# Minibinder variants against a DUF4375 domain-containing protein

The target is a DUF4375 domain-containing protein from an Anaerolineae bacterium.

Target sequence: MGLDITAYSRLAFIERLEPVGDRWAQEIWEDKYWGTDQQTVYVAWFDEFPGRRAPLEIPPERCVDVYSYVHRVAFRAGSYSGYNWWRNELALLSSGMSAKNVWSSGKDVPFYELINFSDAEGVIGSVACKELLGDFEKFSSDAQRHKDPWFWEAYQLWHNAAQLGADDGMIDFL

Starting binder: MSVLELVEKELLKFAKKRKPDKSTDEAINKAKAIAFLVFKKEGKKYTIEDRYKVRKIIKRIFR

Co-folded model of the target and the binder:
């Protein structure tokens, strides 16, 4: 089992799904969006969901929101151990700290919003994606010179995801 | 029936409605929303442990 990533650009809110009487909201919505060519994505807001910002506002209640989007990319970020290795190498490259030290320090260092984030779930909104995009741009030359070609390959995929998310979008962890 | 059993039941129903032009990541995205709505309808807390178990169920079904 591994981490799958999808990034979206130019999200526009369509509606908020609620359970309706004896019917599931998904059952009703299945006929509306799932059977169509409309480009939609669902965001499930959990109570303990870490910060994601504009244009996505975290609602005061747990809900599912539906958005349209303009562009989408998807990739496999690797096994969970491979992804955690990659984040550790990213932290070392950009700050000389291990990923674990970034977590425990609470410091705001390059790639903080990605390194100090879930490896399994959640969304990173456009505000954090803009910060990440700047970081990806700053360290791109150093990342290309990494000994492991897998590091540079993943760096480029994540860089592209941040580019989409920075354009009023998000990165979704699947 | 437990809430996790309800989630799996609903996800198996959704899997039978899989469209050929919808990617696996699109199906997983909707499956995550379905699972959350089941928990919300049942009035159950959606803990970190529950989300981990749900994710295992989803990845097993939709792979």
């Amino acid at each position: 089992m591994g981490l799958d990533i999808t990034a979206y650009s130019r999200l526009a809110f369509i509606e908020r799904l609620e359970p309706v009487g004896d019917r599931w909201a998904q059952e009703i919505w299945e006929d509306k969006y799932w059977g169509t060519d409309q480009q939609t994505v669902y965001v499930a807001w959990f109570d303990e969901f870490p910060g994601r910002r504009a244009p996505l506002e975290i609602p005061p209640e747990r809900c599912v929101d539906v958005y349209s989007y303009v562009h989408r990319v998807a990739f496999r970020a690797g096994s969970y151990s491979g992804y955690n290795w990659w984040r550790n190498e990213l932290a070392l490259l950009s700050s000389g700290m291990s990923a674990k030290n970034v977590w425990s320090s609470g410091k705001d260092v390059p790639f903080y919003e990605l390194i100090n984030f879930s490896d399994a779930e959640g969304v990173i909104g456009s505000v954090a994606c803009k910060e990440l995009l700047g970081d990806f741009e700053k360290f791109s030359s150093d990342a290309q010179r990494h000994k492991d070609p897998w590091f540079w390959e993943a760096y480029q995929l994540w860089h592209n995801a941040a580019q989409l998310g920075a354009d009023d979008g998000m990165i979704d962890f699947l | 029936m437990s809430v996790l059993e309800l989630v799996e039941k609903e996800l198996l129903k959704f899997a039978k409605k899989r469209k050929p032009d919808k990617s696996t990541d699109e199906a997983i995205n909707k499956a995550k929303a379905i699972a959350f709505l089941v928990f919300k309808k049942e009035g159950k807390k959606y803990t970190i442990e529950d989300r981990y178990k749900v994710r295992k169920i989803i990845k097993r079904i939709f792979r």

All structures and outcomes here are computed predictions, and none has been verified by measurement.

## Helix 1 and the loop that follows

If F14Y is applied to the starting binder, binding is predicted to go down sharply. Phe14, in the binder's first helix, packs against target Trp34, whereas the tyrosine variant has no reliable placement on the target. The added hydroxyl may be hard to accommodate in an aromatic contact.

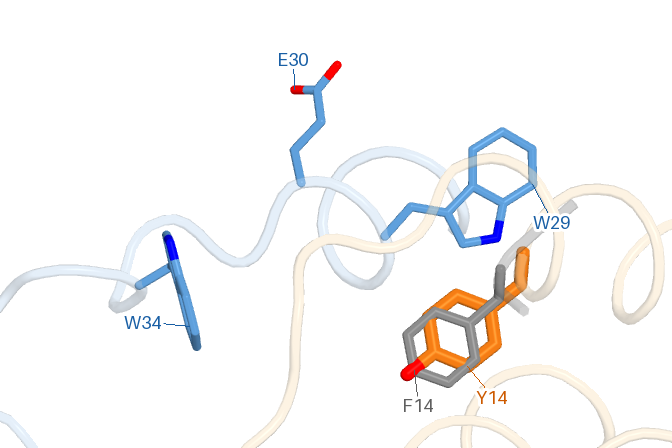
F14Y near target Trp29, Glu30 and Trp34, with the old side chain gray, the new one orange and target residues blue. Only one of the repeated predictions is pictured each time, with dashes for its possible hydrogen bonds; the text counts only contacts that most of the models share.

The K22E variant is predicted to bind far more strongly than the starting binder and becomes the incumbent. Binder Lys22, in the loop, lies against target Trp34 and hydrogen-bonds to the backbone of target Thr36. Glutamate keeps only the packing, and the binder shifts. Its Phe14 and Lys17 leave Trp34, its Asp21 and Glu26 settle against that ring, and its Lys19 bonds to the backbone of target Glu30. Asp21 also escapes the like charge of target Asp37. The benefit probably comes from this rearrangement, since Glu22 makes no new bond itself.

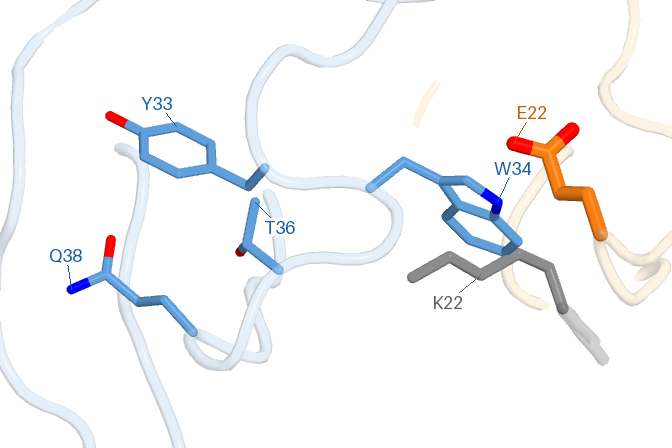
K22E with target Tyr33, Trp34, Thr36 and Gln38.

## Helix 2 and the adjoining loop

Status of N29R with K32R: predicted affinity is greatly diminished versus the incumbent. In the binder's second helix, Asn29 packs on target Tyr42 and bonds to its backbone, while Lys32 pairs with target Asp172 and bonds to the backbone of target Phe173. With both arginines, no dependable complex emerges. Their bulky ends may not fit these close polar contacts, though either mutation could be responsible.

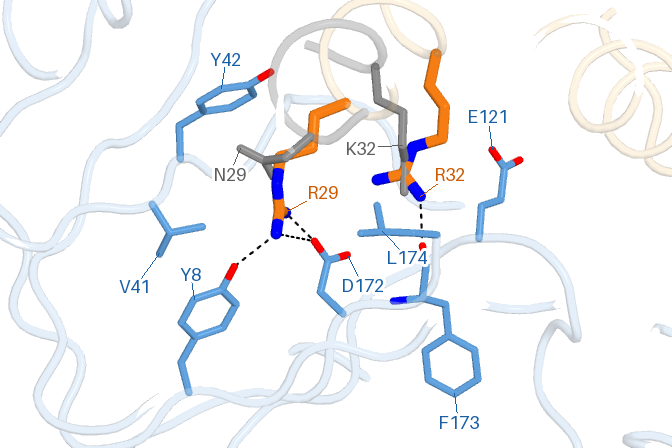
N29R and K32R with target residues including Tyr42, Asp172 and Phe173.

If E22D and V38M are applied, binding is expected to stay about flat, and neither is kept. The shorter Asp22 loses steady contact with target Trp34, while Met38 in helix 2 packs on target Trp24 as valine does. Binder Phe14 gains contacts with target Ala25, Gln26 and Trp29, but binder Lys17 and Glu26 lose their tryptophan packing. Gains and losses may cancel.

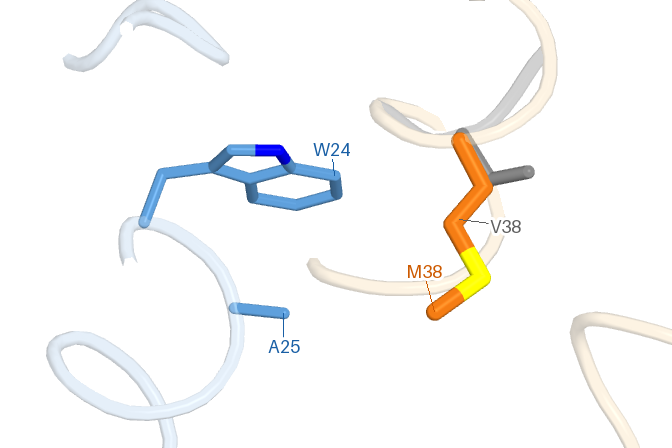
V38M with target Trp24 and Ala25.

The K30V variant is predicted to bind far less strongly than the incumbent. Binder Lys30 in helix 2 packs on target Ile28, Asp31 and Tyr42 and forms a salt bridge with Asp31. The valine variant finds no convincing position, plausibly because valine has neither the reach nor the charge for both jobs.

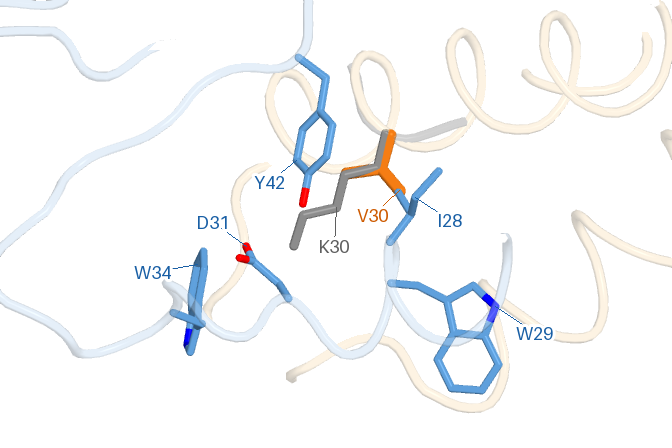
K30V, laid onto the earlier pose, with target Ile28, Trp29, Asp31, Trp34 and Tyr42.

Status of N29V: predicted affinity falls far below the incumbent's. The bound arrangement becomes uncertain when binder Asn29 is replaced. Valine is similar in size but cannot supply a side-chain hydrogen bond to the backbone of target Tyr42. Together with the arginine pair, this suggests a preference for a compact polar residue.

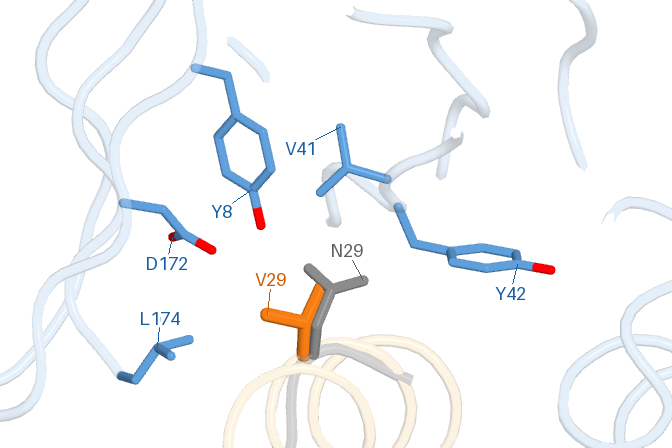
N29V, laid onto the earlier pose, with target residues including Tyr8, Tyr42 and Asp172.

If D21M is applied, binding is predicted to drop steeply. Asp21 in the binder's loop both packs on and hydrogen-bonds to target Trp34, and the methionine variant cannot be placed with confidence. Methionine could in principle pack on a ring, so the lost hydrogen bond or an altered loop shape is the likelier cause.

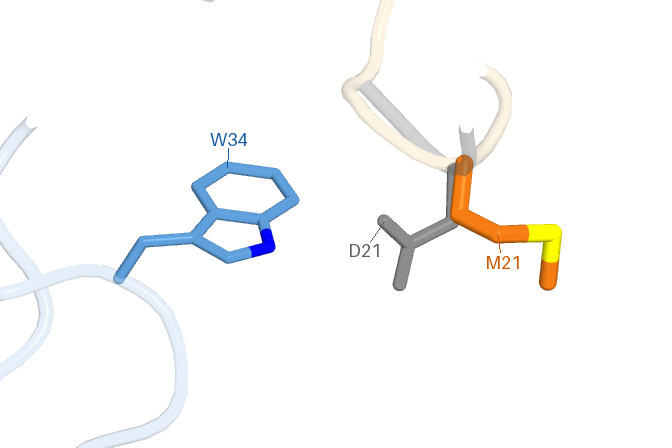
D21M, laid onto the earlier pose, with target Trp34.

## Contacts around the target's tryptophans and C-terminus

The variant combining K17E and I28E is expected to bind much more weakly than the incumbent. Binder Lys17 in helix 1 rests on target Trp29, and binder Ile28 in helix 2 only grazes target Leu174. No trustworthy pose remains. Extra negative charge may be unwelcome near an acidic surface, but the two effects cannot be separated.

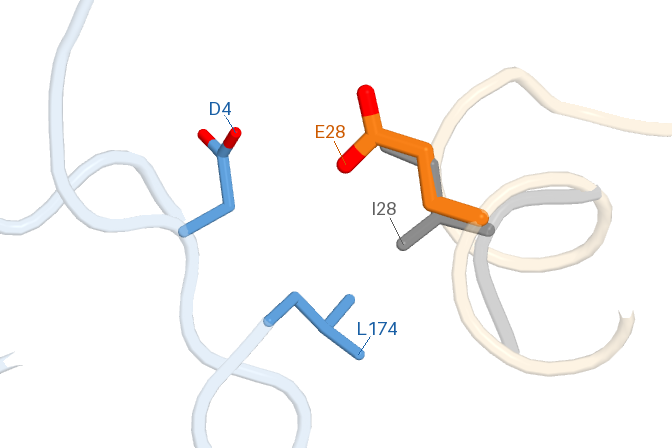
I28E, laid onto the earlier pose, with target Asp4 and Leu174.

Status of V38P: predicted affinity is greatly reduced. Binder Val38 packs on target Trp24, and with proline the binder has no well-defined seat. Proline lacks the backbone hydrogen a helix needs, so it probably distorts helix 2.

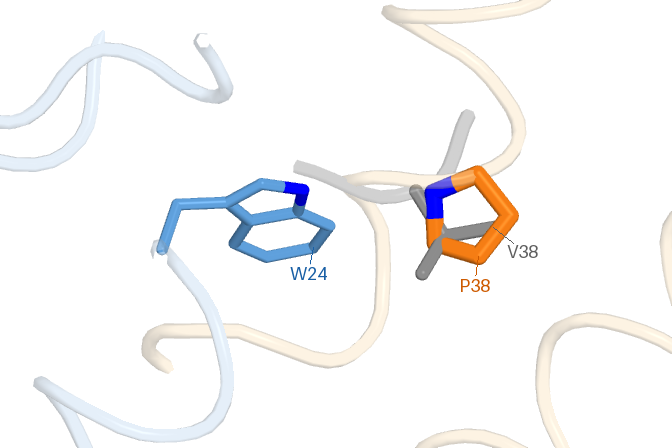
V38P, laid onto the earlier pose, with target Trp24.

If E26D and L37W are applied, binding is predicted to go down heavily. In helix 2, binder Glu26 leans on target Trp34, and binder Leu37 sits among target Pro19, Trp24 and Val64. The variant yields no credible complex. Tryptophan may overfill that hydrophobic pocket, and aspartate may fall short of Trp34.

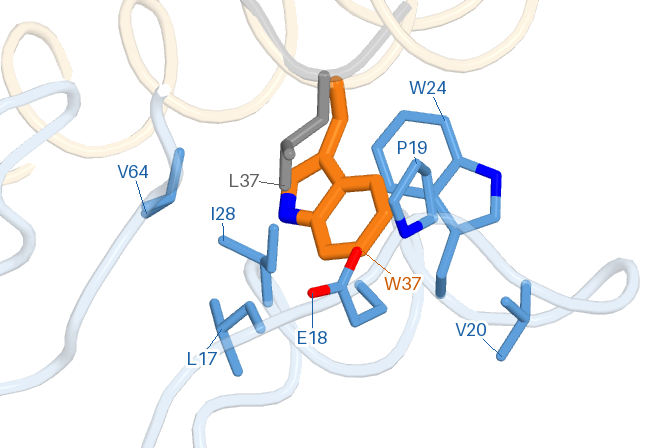
L37W, laid onto the earlier pose, with target residues including Pro19, Trp24 and Val64.

The K30L variant is predicted to bind far less strongly than the incumbent, and its placement is unresolved. Leucine is longer than valine and better suited to a helix, yet fares similarly at binder position 30. Neither can pair with target Asp31, which suggests that hydrophobic packing on target Ile28 and Tyr42 cannot stand in for lysine's charge and reach.

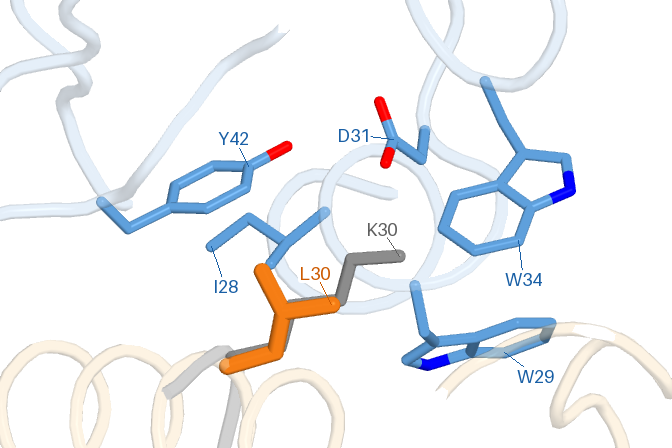
K30L, laid onto the earlier pose, with target Ile28, Trp29, Asp31, Trp34 and Tyr42.

Status of E22D with K41R: predicted affinity is diminished versus the incumbent. Binder Asp22 only brushes target Trp34. At the end of helix 2, Arg41 retains lysine's packing on target Pro19 and Trp24 but loses its hydrogen bonds to the backbone of target Pro19 and Gly21. Backbone bonds to target Leu56 and Ile58 also disappear. These losses seem to outweigh gains such as a bond from binder Ser23 to target Arg72, though neither mutation is tested alone.

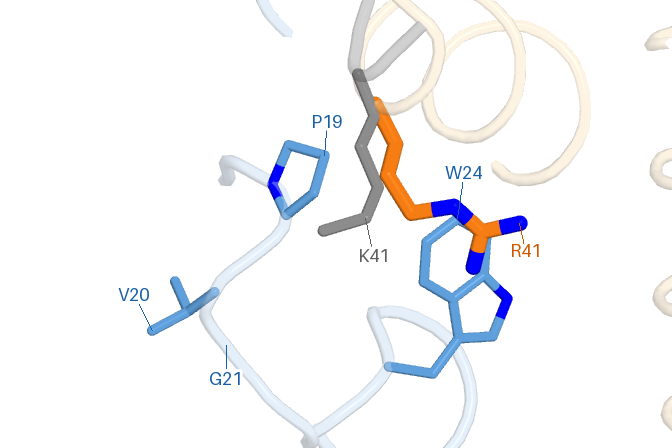
K41R with target Pro19, Val20, Gly21 and Trp24.

If K17R is applied, binding is expected to stay about level, and the incumbent stands. Arginine packs on target Trp29 as lysine does, consistent with either long, positive side chain suiting an aromatic face. Farther away, binder Phe36 and Tyr46 trade contact with target Ile58 for target Phe46.

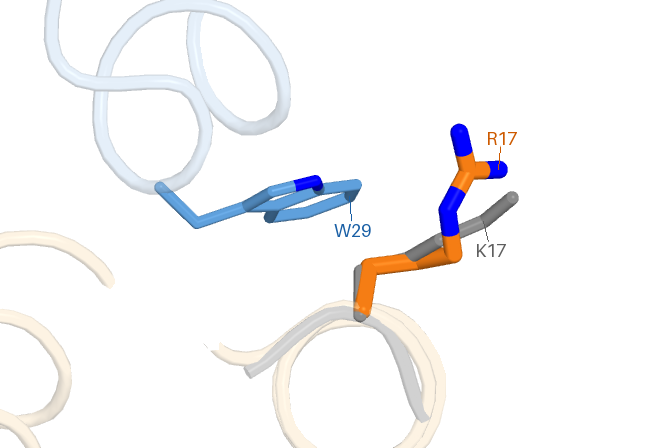
K17R with target Trp29.

## Packing along helix 2 and its neighbors

The variant carrying S23Y and A33H is predicted to bind far more weakly than the incumbent. Binder Ser23, in the loop, makes only glancing contact with target Arg72, while binder Ala33 sits against target Tyr42 and Val64. The enlarged pair gives no reliable pose. Histidine may be too big for alanine's place, though the tyrosine could also contribute.

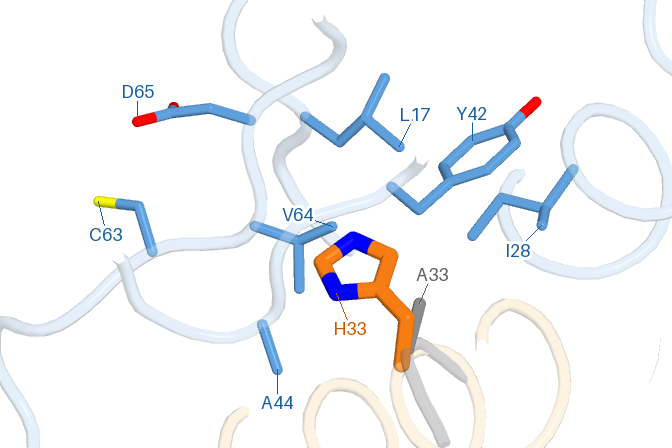
A33H, laid onto the earlier pose, with target residues including Tyr42, Ala44 and Val64.

Status of F36V with V38L: predicted affinity improves over the incumbent, and both mutations are carried forward alongside K22E. Binder Phe36 spreads across target Ala44, Ile58, Arg62, Cys63 and Val64, whereas valine touches only Ala44 and Arg62. Leu38 keeps the packing on target Trp24. Binder Phe14 now meets target Ala25, Gln26 and Trp29, while binder Lys17 leaves Trp29, Asp21 stops packing on target Trp34, and Asn29 loses its bond to target Tyr42. Less bulk at position 36 and more at 38 may seat the helix better, but neither mutation can be credited alone.

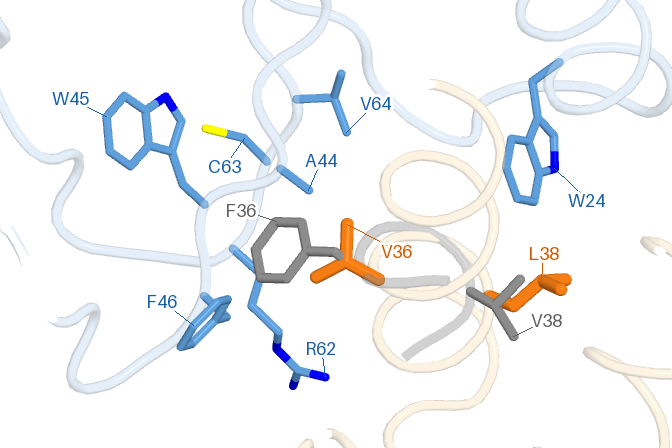
F36V and V38L with target residues including Trp24, Ala44, Arg62 and Val64.

If A27M and L37M are applied to this new incumbent, binding is predicted to fall sharply. Binder Ala27 lies at the fringe of target Trp29, and binder Leu37 packs among target Pro19, Trp24, Cys63 and Val64. With two methionines, the position of the binder is uncertain. The pocket may prefer leucine's branched shape, or Met27 may crowd Trp29.

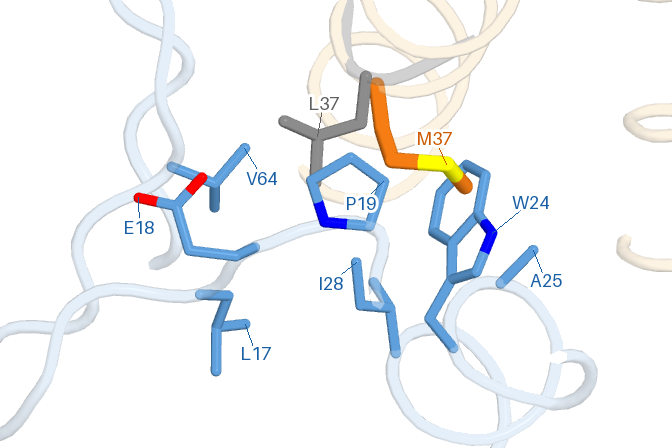
L37M, laid onto the earlier pose, with target residues including Pro19, Trp24 and Val64.

The variant with F14I and K32V is expected to bind much less strongly than the incumbent. Binder Phe14 packs on target Ala25, Gln26 and Trp29, with a backbone bond to Trp29, and binder Lys32 bonds to the backbone of target Phe173. Neither replacement holds a steady contact. The binder shifts, losing its touch on target Tyr8, Ile28 and Leu174. Removing an aromatic ring and a hydrogen-bond donor together probably loosens both helices' hold.

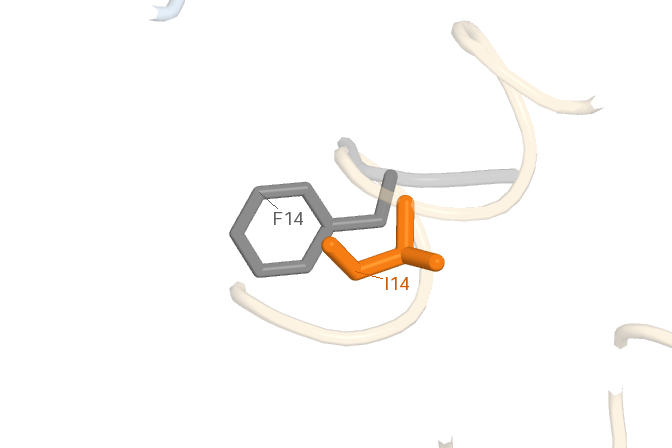
F14I, with the old binder laid onto the new pose and no target residue close enough to draw.

Status of L37A: predicted affinity is far lower than the incumbent's, and no convincing pose is found. Alanine suits a helix but would leave the pocket among target Pro19, Trp24, Cys63 and Val64 largely empty. This single mutation isolates binder Leu37 and, with the tryptophan and methionine variants, suggests that both size and shape matter.

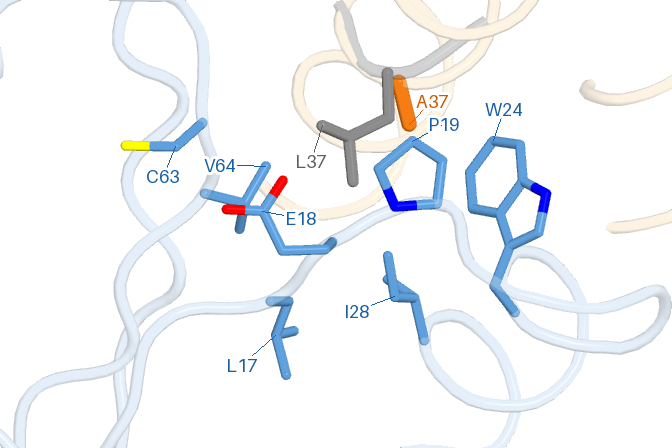
L37A, laid onto the earlier pose, with target residues including Pro19, Trp24, Cys63 and Val64.

## The patch around target Phe46 and Glu121

If F39L and R51Y are applied, binding is predicted to go down, and neither is kept. Binder Phe39 in helix 2 scarcely reaches target Arg62, while leucine gains a backbone bond to it and packs on target Phe46. In helix 3, Tyr51 preserves arginine's packing on target Phe46 and Glu121 but cannot form its salt bridge with Glu121. The lost charge pair is a plausible cause, although other contacts also change.

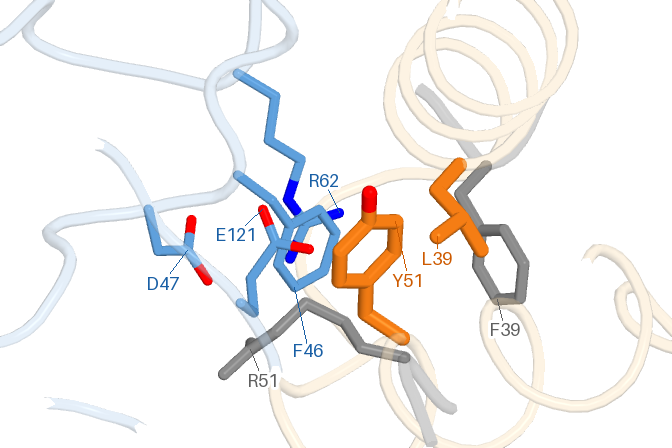
F39L and R51Y with target Phe46, Asp47, Arg62 and Glu121.

## What the target wants from a binder

The best design carries K22E, F36V and V38L and is predicted to bind far more strongly than the starting binder.

Best design: MSVLELVEKELLKFAKKRKPDESTDEAINKAKAIAVLLFKKEGKKYTIEDRYKVRKIIKRIFR

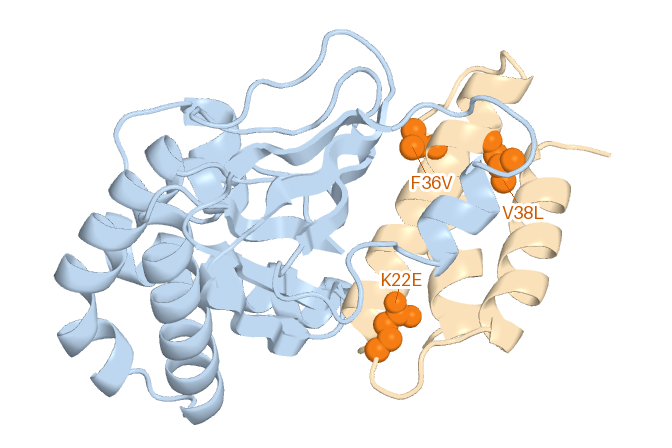
The final complex, with the target pale blue, the binder pale orange and the side chains that differ from the start as orange spheres.

The predictions favor a closely fitted hydrophobic face on helix 2. Binder Leu37 fills the pocket by target Pro19, Trp24 and Val64, with a small Ala33 nearby. Val36 and Leu38 are favored as a pair, against target Ala44 and Trp24 respectively. In helix 1, phenylalanine is preferred at position 14, beside target Trp29. In the loop, Glu22 is favored against target Trp34, and Asp21 is best retained.

Around this face, the predictions favor a compact polar Asn29, which bonds to target Tyr8 in the best design, and long positive side chains facing acidic residues or backbone oxygens. Binder Lys30 pairs with target Asp31 and has the clearest support. Evidence for Lys32 at target Phe173, Lys41 at Pro19 and Arg51 at Glu121 comes only from paired mutations. Binder Asp25, Lys40, Arg55 and Lys59 also form salt bridges but remain untested. Position 17 accepts lysine or arginine.

The predictions disfavor proline in helix 2, tyrosine at position 14, alanine at 37, and hydrophobic replacements at 21, 29 or 30. Added bulk at 33 or 37 also looks risky, though it is only tested alongside other mutations.